The target was a DUF3349 domain-containing protein from Planctomycetota.

Target sequence: MADDKTPEGNEVPDGAAGFPLIPPELGVHPLLLAVLHAYVFLDGSEPNIVNPAAADEAMEYLITYLQRLGGAELRRVKEDLATLAAFGKDEGWPKHAVRFLQDFLNANEIGRTP

Starting antibody Fv: VH: EVKLEESGGGLVQPGGSMKLSCAASGFTFSDLWMDWVRQSPEKGLEWVAEIRNEKNNYAIHYAESVKGRFTVSRDDSKSSVYLQMNSLRAEDTGIYYCSGFPEDYWGQGTLVTVSA VL: QVVLTQSPGIMSASPGEKVTITCSASSSVFLVYWFQQKPGTSPKLWIYSTKNLASGVPARFRGSGSGTSYSLTISRMEAEDAATYYCQQEYSLPYTFGGGTKLEIK

Co-folded model of the target and the binder:
Amino acid sequence: MADDKTPEGNEVPDGAAGFPLIPPELGVHPLLLAVLHAYVFLDGSEPNIVNPAAADEAMEYLITYLQRLGGAELRRVKEDLATLAAFGKDEGWPKHAVRFLQDFLNANEIGRTP
Amino acid sequence: EVKLEESGGGLVQPGGSMKLSCAASGFTFSDLWMDWVRQSPEKGLEWVAEIRNEKNNYAIHYAESVKGRFTVSRDDSKSSVYLQMNSLRAEDTGIYYCSGFPEDYWGQGTLVTVSA
Amino acid sequence: QVVLTQSPGIMSASPGEKVTITCSASSSVFLVYWFQQKPGTSPKLWIYSTKNLASGVPARFRGSGSGTSYSLTISRMEAEDAATYYCQQEYSLPYTFGGGTKLEIK
């Protein structure tokens, strides 16, 4: 994924992946947004920005904690991800971004039980 | 159950025109982005065009190989997407599929043959 | 545009053999989809978002990869797995497919 090559400081570095700022009126849980933002940065950034092995380890920890979700908390996360995917689609986000949100739980085997 | 059905294919001469239709049933069509994809032995699968939903102002994108010759449109009241193909060339020969996003619905395809 | 190069173009495998099909992208894509197609039918979604099996896909299939390098693996080939497999990217317009890998049973 190639991002803007603008020099950094307070700006996004070349090759850094980012998750956009989400309006608060969507009512999506702020912890979910924080986790998604971190995950996208780790998973989508170029190797010169984020070391791939370190990123894999960090994402593994994020997923490990997310696998503790169950019951009402898991239902809330499923609803919020669906809300985000619909929002992204309505905003005209790239297909891969919409699919990432749609598939996030299944791709990481979160909440996969009978 | 969800179903997409393409129609309108057939034999056409180079330089001719043809209109394909894709009818949907079993889901909320108006929310989907719709794509046309074609398949030929020489080129395999090739994305042709995309038309998005009303919330995206029905934004349209075309593959470079068809731009200016093909026009995609939709009629949400009929749950249908269309592909108007003009100035057809032999290289446009193939099976044309419609597909929906994000649900990955695919029809069975309709064959278009461009031959003298 | 992003070019997806699949390798090999054609291969044969005996029942029980491990099969690996690769998909190489000319620039980073975020994820790929894999489709299975048998003659006379439309492509079917087989693996979505790089590693997730679509409904009804046998557990012997596995997807992996990131960046520019992706693969589909069958741990033990079965006759029903003979088909053509395509990878796809939806990261950037124009959306593109790989050229396909025809997998035959020996």
């Amino acid at each position: 994924m190639a991002d803007d090559k603008t020099p950094e400081g307070n700006e996004v570095p070349d090759g850094a992946a980012g998750f956009p700022l989400i309006p608060p009126e969507l009512g999506v849980h702020p912890l979910l947004l924080a986790v998604l933002h971190a995950y996208v940065f780790l998973d989508g950034s170029e190797p010169n920005i984020v070391n791939p092995a370190a990123a894999d380890e960090a994402m593994e920890y994020l997923i490990t904690y997310l696998q503790r979700l169950g019951g009402a908390e898991l239902r809330r996360v499923k609803e919020d991800l669906a809300t985000l995917a619909a929002f992204g689609k309505d905003e005209g986000w790239p297909k891969h971004a919409v699919r990432f949100l749609q598939d996030f739980l299944n791709a990481n085997e979160i909440g996969r039980t009978p | 159950e969800v179903k997409l059905e393409e129609s309108g294919g057939g034999l056409v001469q180079p330089g001719g025109s043809m209109k394909l239709s894709c009818a949907a049933s079993g889901f909320t069509f108006s929310d989907l982005w719709m794509d046309w994809v074609r398949q030929s032995p020489e080129k395999g699968l090739e994305w042709v065009a995309e038309i998005r939903n009303e919330k995206n102002n029905y934004a349209i994108h075309y593959a470079e190989s068809v731009k200016g010759r093909f026009t995609v449109s939709r009629d949400d009241s009929k749950s249908s997407v269309y592909l108007q193909m003009n100035s057809l060339r032999a290289e446009d020969t193939g099976i044309y599929y419609c597909s929906g996003f994000p649900e990955d619905y695919w029809g069975q395809g309709t064959l278009v043959t461009v031959s003298a | 545009q992003v070019v997806l190069t699949q390798s090999p173009g054609i291969m044969s495998a005996s029942p029980g053999e491990k099969v690996t099909i690769t998909c190489s992208a000319s620039s980073s894509v975020f994820l790929v989809y894999w489709f299975q197609q048998k003659p006379g039918t439309s492509p079917k979604l087989w693996i979505y978002s790089t590693k997730n099996l679509a409904s009804g896909v046998p557990a012997r299939f596995r997807g992996s990869g990131s960046g520019t390098s992706y693969s589909l693996t069958i741990s033990r080939m079965e006759a029903e797995d003979a088909a053509t497999y395509y990878c796809q990217q939806e990261y950037s317009l124009p959306y593109t497919f790989g050229g396909g890998t025809k997998l035959e049973i020996k």

All structures and binding outcomes described here were computed, and none was measured.

The first candidate combined heavy-chain W33E with light-chain S28N/E90T (numbered sequentially along each chain). In the starting design, which served as the reference, heavy-chain Trp33 lay against target Lys89, Gly92 and Lys95. Light-chain Ser28 grazed target Met1, while light-chain Glu90 touched target Lys95 and formed a salt bridge with Arg99. The result was a large predicted loss of binding. No reliable pose emerged, so the cause was uncertain, but removing a broad aromatic surface and a charge pair together probably cost too much.

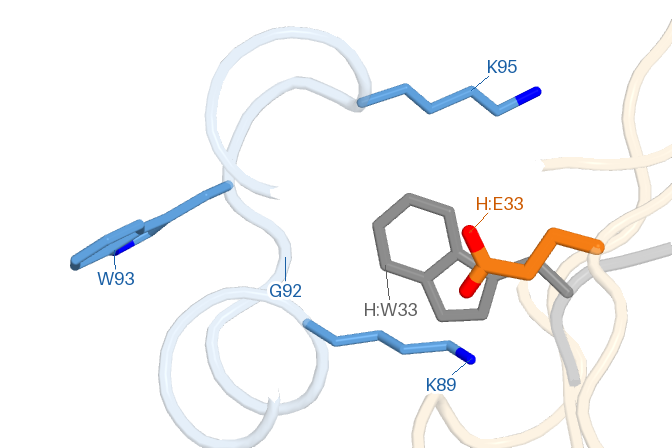
Heavy-chain W33E is shown with target Lys89, Gly92, Trp93 and Lys95, with the old side chain gray, the new one orange and the target residues blue. In every panel, a dashed line is a polar contact in that particular model; some don't hold up in repeat predictions, and the text doesn't count them.

Next came heavy-chain F101P with light-chain S28A/F30Q. Heavy-chain Phe101 had rested against target Lys89, Lys95, Val98 and Arg99. Light-chain Phe30 had covered target Gly44, His96 and Phe100, and light-chain Ser28 had only its marginal contact. This candidate was predicted to impair binding. The proline reached only target Lys95, the glutamine hydrogen-bonded to the backbone of target Gly44, and the alanine made no lasting contact. Heavy-chain Asp104 also lost its salt bridge to target Arg99. A few contacts gained elsewhere apparently could not replace the surface buried by two aromatic rings.

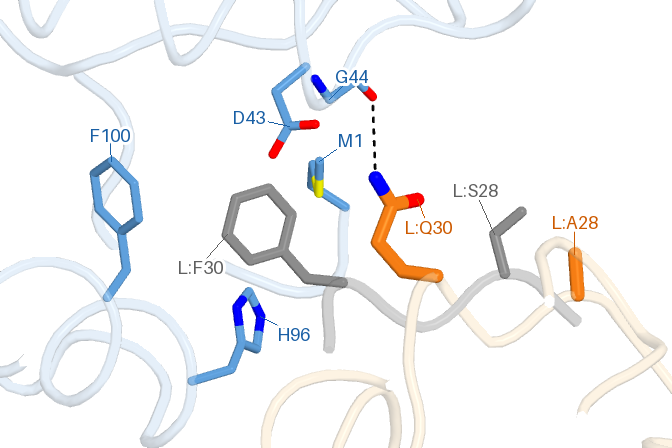
Light-chain S28A/F30Q is shown with target Met1, Asp43, Gly44, His96 and Phe100.

Heavy-chain R52L/N56S changed two CDR-H2 residues that hydrogen-bonded to the target backbone, the arginine at Gly92 and the asparagine at Lys89 and Gly92. Predicted binding fell sharply, and the antibody could not be placed with confidence. Leucine has no polar side-chain group and serine is shorter than asparagine, so the pair may have lost hold of this stretch of backbone.

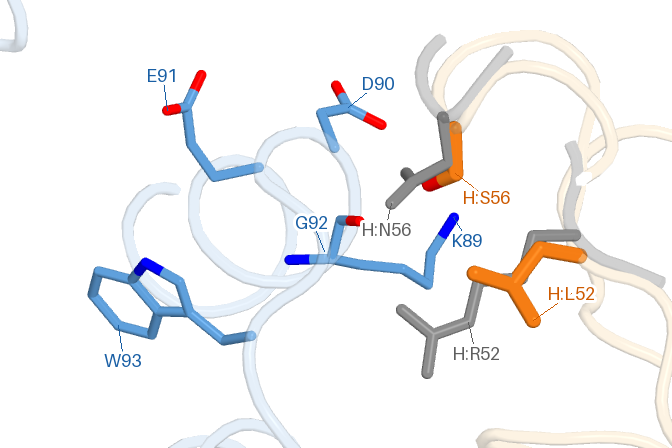
Heavy-chain R52L/N56S appears beside target Lys89 through Trp93.

Another candidate paired heavy-chain E50K with light-chain N52D. Heavy-chain Glu50 had formed a salt bridge with target Lys95, and light-chain Asn52 had touched target Ala107 and hydrogen-bonded to its backbone. The pair was predicted to impair binding severely. The pose shifted, the new lysine found no stable partner, and the new aspartate sat near target Asp103. Repulsion was a plausible cause at both sites, with a positive charge introduced where target Lys95 had bound and a negative one beside an acid.

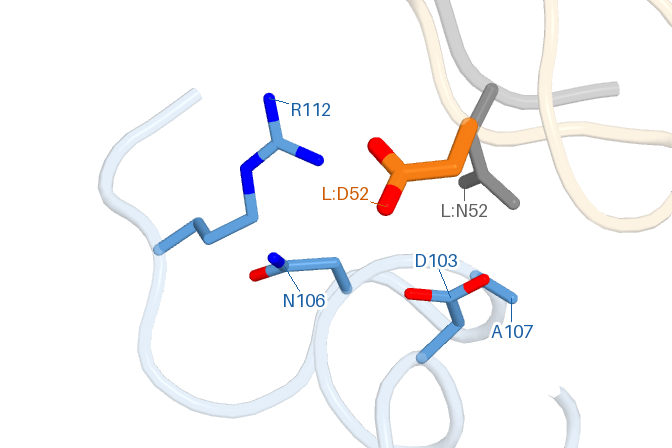
Light-chain N52D is shown with target Asp103, Asn106, Ala107 and Arg112.

Heavy-chain D35N/R52I/K55R replaced an aspartate paired with target Lys95, the arginine bonded to the backbone of target Gly92, and a lysine paired with target Asp90. A large predicted loss followed, with no trustworthy pose to inspect. The effects could not be separated, although this was the second such loss involving a hydrophobic replacement for heavy-chain Arg52, which suggested that its hydrogen bonding mattered.

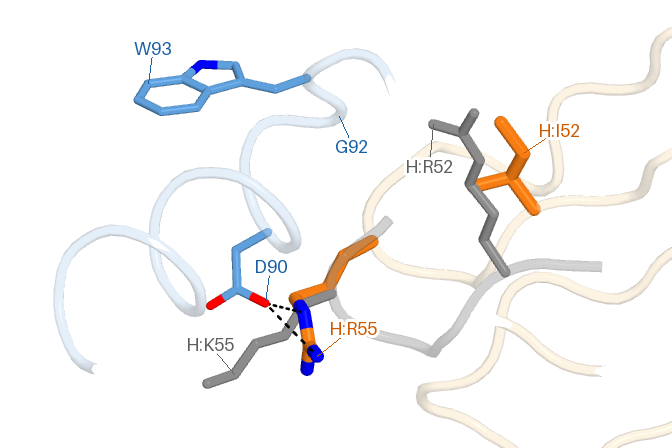
Heavy-chain R52I/K55R is drawn with target Asp90, Gly92 and Trp93.

Heavy-chain L32R/N53D altered two residues that only brushed target Lys89. Predicted binding was essentially unchanged, and the starting design remained the reference. Heavy-chain Arg32 still hardly reached the target, while Asp53 gained a salt bridge to target Lys89 but also lay close to target Asp90. Attraction and repulsion may have roughly cancelled, a reminder to check the neighbours of any new charge pair.

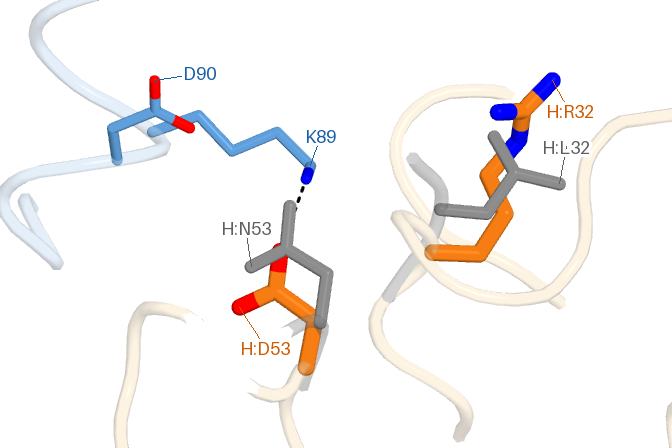
Heavy-chain L32R/N53D is shown beside target Lys89 and Asp90.

Heavy-chain R52H was then tested with light-chain S49G. The arginine had bonded to the backbone of target Gly92, and the serine had touched and hydrogen-bonded to target Asp103. The outcome was a predicted loss. Neither new residue kept a steady contact, and heavy-chain Asn56 lost both its bonds to the target backbone, although heavy-chain Asn53 gained a hydrogen bond to target Asp90. Histidine was probably too short to stand in for arginine, and glycine had no hydroxyl to offer.

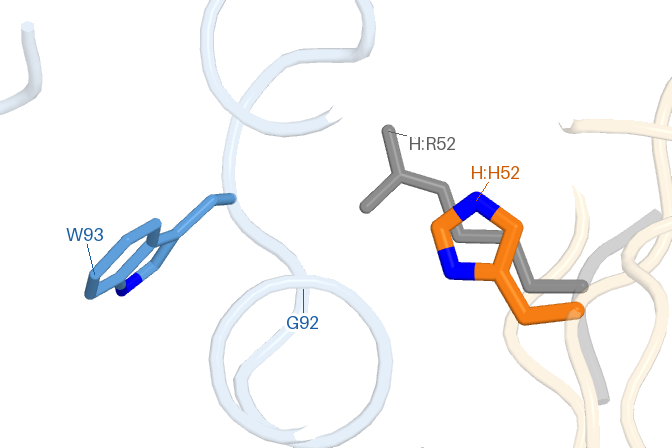
Heavy-chain R52H appears with target Gly92 and Trp93.

The next candidate joined heavy-chain P102Q to light-chain F30S/Y33W/Y91L. Heavy-chain Pro102 had touched target Lys89 and Gln102 and made a backbone hydrogen bond to target Arg99. Light-chain Phe30 had covered target Gly44, His96 and Phe100, light-chain Tyr33 had hydrogen-bonded to target Arg99, and light-chain Tyr91 had met target Met1 and His96. Together the substitutions were predicted to impair binding. Both hydrogen bonds to target Arg99 disappeared, the serine scarcely reached the target, and the leucine retained target His96 but not Met1. Thinner packing and a looser hold on target Arg99 likely both contributed.

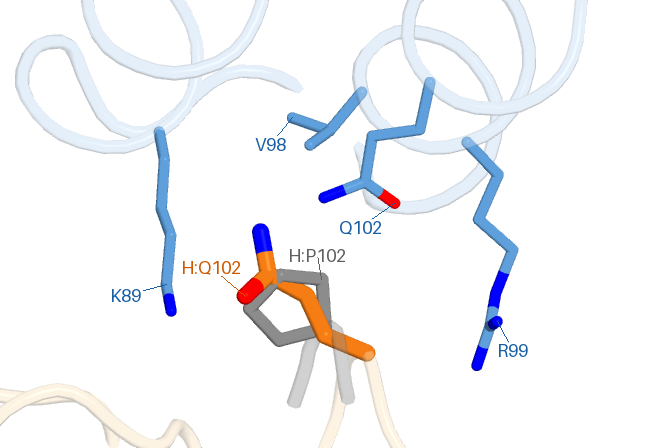
Heavy-chain P102Q is shown with target Lys89, Val98, Arg99 and Gln102.

Heavy-chain N53D returned, this time with light-chain N52T. Heavy-chain Asn53 had grazed target Lys89, and light-chain Asn52 had touched target Ala107 and bonded to its backbone. This candidate was predicted to improve binding and became the reference. Heavy-chain Asp53 again paired with target Lys89 near Asp90. Light-chain Thr52 settled against target Asp103, and light-chain Lys51 now met target Ala107. Because N53D had brought no net change alongside L32R, the light-chain rearrangement may have supplied the benefit, though neither substitution was tested alone.

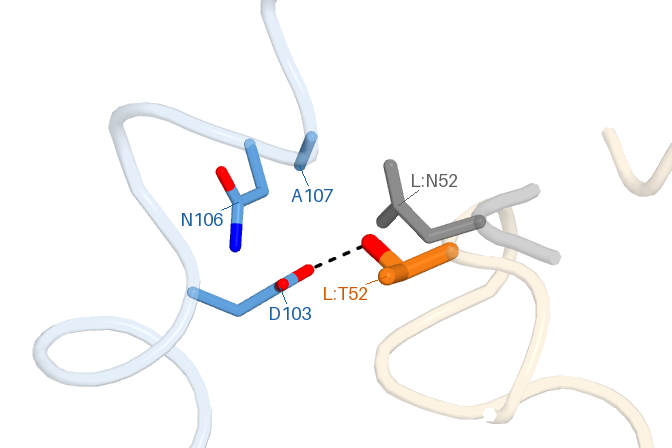
Light-chain N52T is drawn with target Asp103, Asn106 and Ala107.

On this reference, heavy-chain L32E/D53E was combined with light-chain Y48E. Heavy-chain Leu32 had skimmed target Lys89, heavy-chain Asp53 had paired with it, and the light-chain framework residue Tyr48 had leaned on target Asp103. A predicted loss resulted. Heavy-chain Glu53 preserved the salt bridge, still near target Asp90, and heavy-chain Glu32 had no steady partner. Light-chain Glu48 placed a negative charge by target Asp103, and light-chain Glu90 lost a salt bridge to target Lys95. As with light-chain N52D, an acid facing target Asp103 was a likely liability.

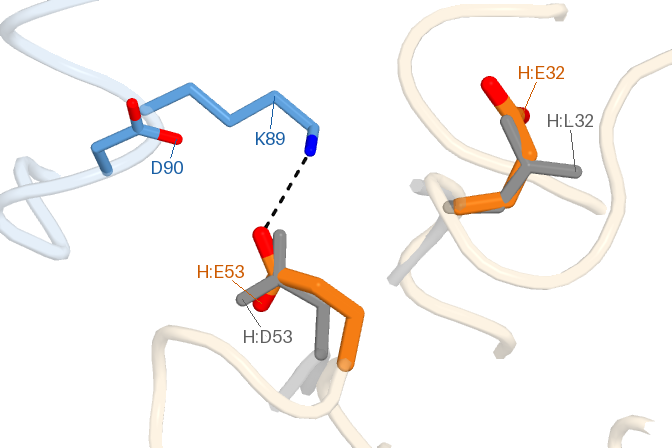
Heavy-chain L32E/D53E is shown with target Lys89 and Asp90.

Heavy-chain F101R and light-chain Y95R exchanged two aromatic residues for arginines. The phenylalanine had lain against target Lys95, Val98 and Arg99, and the tyrosine against target Lys95. The predicted loss was large, and no dependable pose was found. Aromatic rings can lie along the hydrocarbon stems of lysine and arginine, whereas added positive charges would probably be repelled by this basic patch.

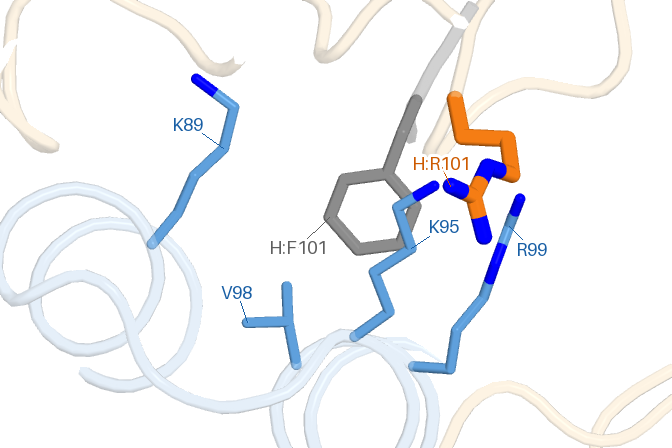
Heavy-chain F101R is overlaid on the reference pose with target Lys89, Lys95, Val98 and Arg99.

Heavy-chain D31N/N56S was tried with light-chain S28R. Heavy-chain Asp31 had made a backbone hydrogen bond to target Lys89, heavy-chain Asn56 had bonded to the backbone of target Lys89 and Gly92, and light-chain Ser28 had just reached target Glu46. The set was predicted to impair binding. Heavy-chain Asn31 kept its bond, but Ser56 made neither of the asparagine's. Light-chain Arg28 only skirted target Asp43 through Glu46, and light-chain Phe30 slipped off target Phe100. With N56S now part of two losses, serine seemed too short for that site.

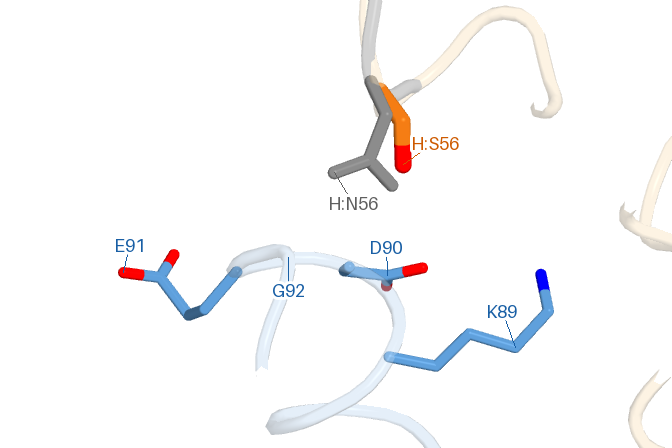
Heavy-chain N56S appears beside target Lys89, Asp90, Glu91 and Gly92.

Heavy-chain L32F/D35Y was next combined with light-chain Y48T/L93Y. Heavy-chain Leu32 had brushed target Lys89, and heavy-chain Asp35 had formed a salt bridge with target Lys95. Light-chain Tyr48 had rested on target Asp103, while light-chain Leu93 had no regular contact. The result was a predicted gain, and all four substitutions passed into the reference. Heavy-chain Tyr35 lay against target Lys95, light-chain Thr48 hydrogen-bonded to target Asp103, and heavy-chain Arg52 added a bond to the backbone of target Trp93. The other two new residues made no steady contact. The added interactions apparently outweighed several lost ones, including the salt bridges from heavy-chain positions 35 and 50 to target Lys95.

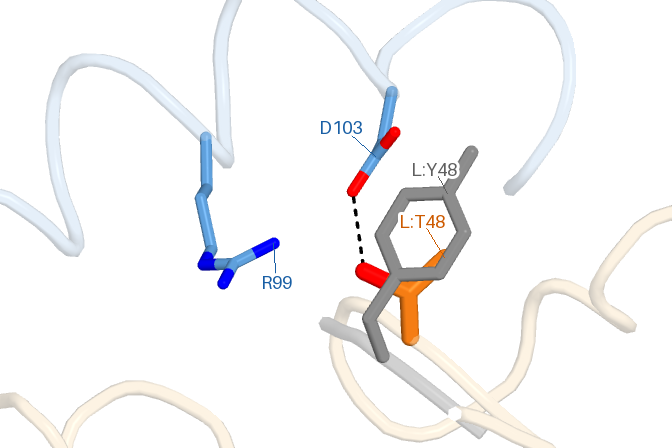
Light-chain Y48T is shown with target Arg99 and Asp103.

Heavy-chain D31E was then paired with light-chain L31M/T52N, which restored the original asparagine at light-chain position 52. Heavy-chain Asp31 had its backbone bond to target Lys89, light-chain Leu31 had touched target Phe100, and light-chain Thr52 had met target Asn106 and bonded to the backbone of Ala107. These substitutions were predicted to improve binding and were carried forward. Heavy-chain Glu31 kept the backbone bond, and light-chain Met31 reached both target His96 and Phe100. Light-chain Asn52 now hydrogen-bonded to target Asp103 while touching Ala107, although light-chain Glu90 lost its salt bridge to target Arg99. The flexible methionine and the extra hydrogen bond may both have helped, and the preferred residue at light-chain position 52 may have depended on its neighbours.

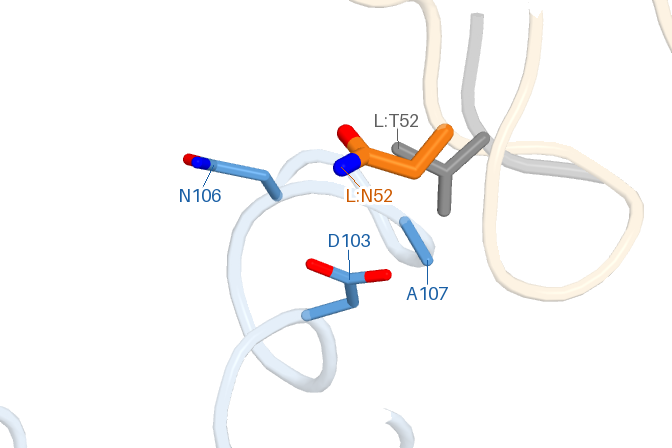
Light-chain T52N is drawn with target Asp103, Asn106 and Ala107.

Heavy-chain W33Q/P102N replaced the tryptophan lying against target Lys89 and Lys95 and the proline touching target Lys89. It brought a large predicted loss, and the reference was retained. Without a reliable pose, new contacts could not be assigned. Flexible polar side chains were probably poor substitutes for rigid rings, consistent with the earlier candidate containing W33E.

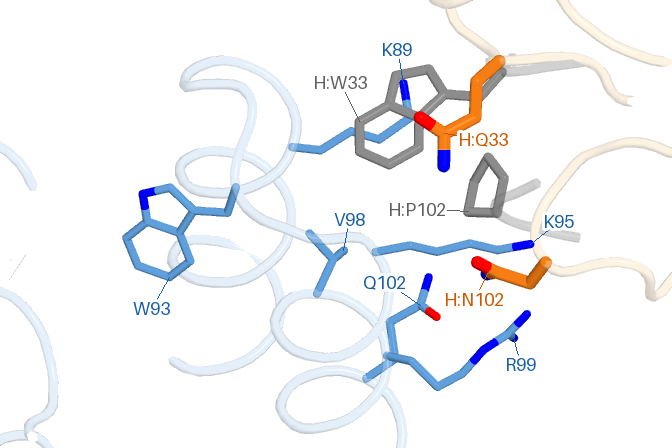
Heavy-chain W33Q/P102N is overlaid on the reference pose with target Lys89, Trp93, Lys95, Val98, Arg99 and Gln102.

The best design carried heavy-chain D31E/L32F/D35Y/N53D and light-chain L31M/Y48T/L93Y. It showed a large predicted gain over the start, with a confidently modelled interface.

Final antibody Fv: VH: EVKLEESGGGLVQPGGSMKLSCAASGFTFSEFWMYWVRQSPEKGLEWVAEIRDEKNNYAIHYAESVKGRFTVSRDDSKSSVYLQMNSLRAEDTGIYYCSGFPEDYWGQGTLVTVSA VL: QVVLTQSPGIMSASPGEKVTITCSASSSVFMVYWFQQKPGTSPKLWITSTKNLASGVPARFRGSGSGTSYSLTISRMEAEDAATYYCQQEYSYPYTFGGGTKLEIK

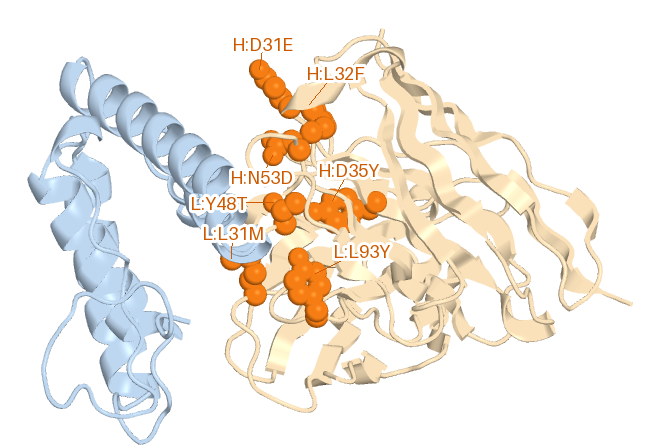
The final complex is shown with the target pale blue, the antibody pale orange and the side chains that differ from the start as orange spheres.

Because substitutions were always tested in groups, preferences at single positions remained inferences. Around target Lys89, Lys95, Val98 and Arg99, the predictions favored rings, supplied by heavy-chain Trp33, Tyr35, Phe101 and Pro102 and light-chain Tyr33 and Tyr95. Acids complemented them, with heavy-chain Asp53 and Asp104 paired to target Lys89 and Arg99, respectively, and light-chain Glu90 to target Lys95, although some salt bridges could be traded away. Near target His96 and Phe100, the predictions favored bulky, largely nonpolar side chains such as light-chain Phe30, Met31 and Tyr91.

Elsewhere they favored hydrogen-bond donors of suitable reach: heavy-chain Arg52 and Asn56 for the target backbone from Lys89 to Trp93, and neutral light-chain Thr48, Ser49 and Asn52 for target Asp103. They argued against placing positive charges by target Lys95 or Arg99, placing acids by target Asp103, shortening the CDR-H2 donors, and exchanging the central aromatic rings for small or polar side chains.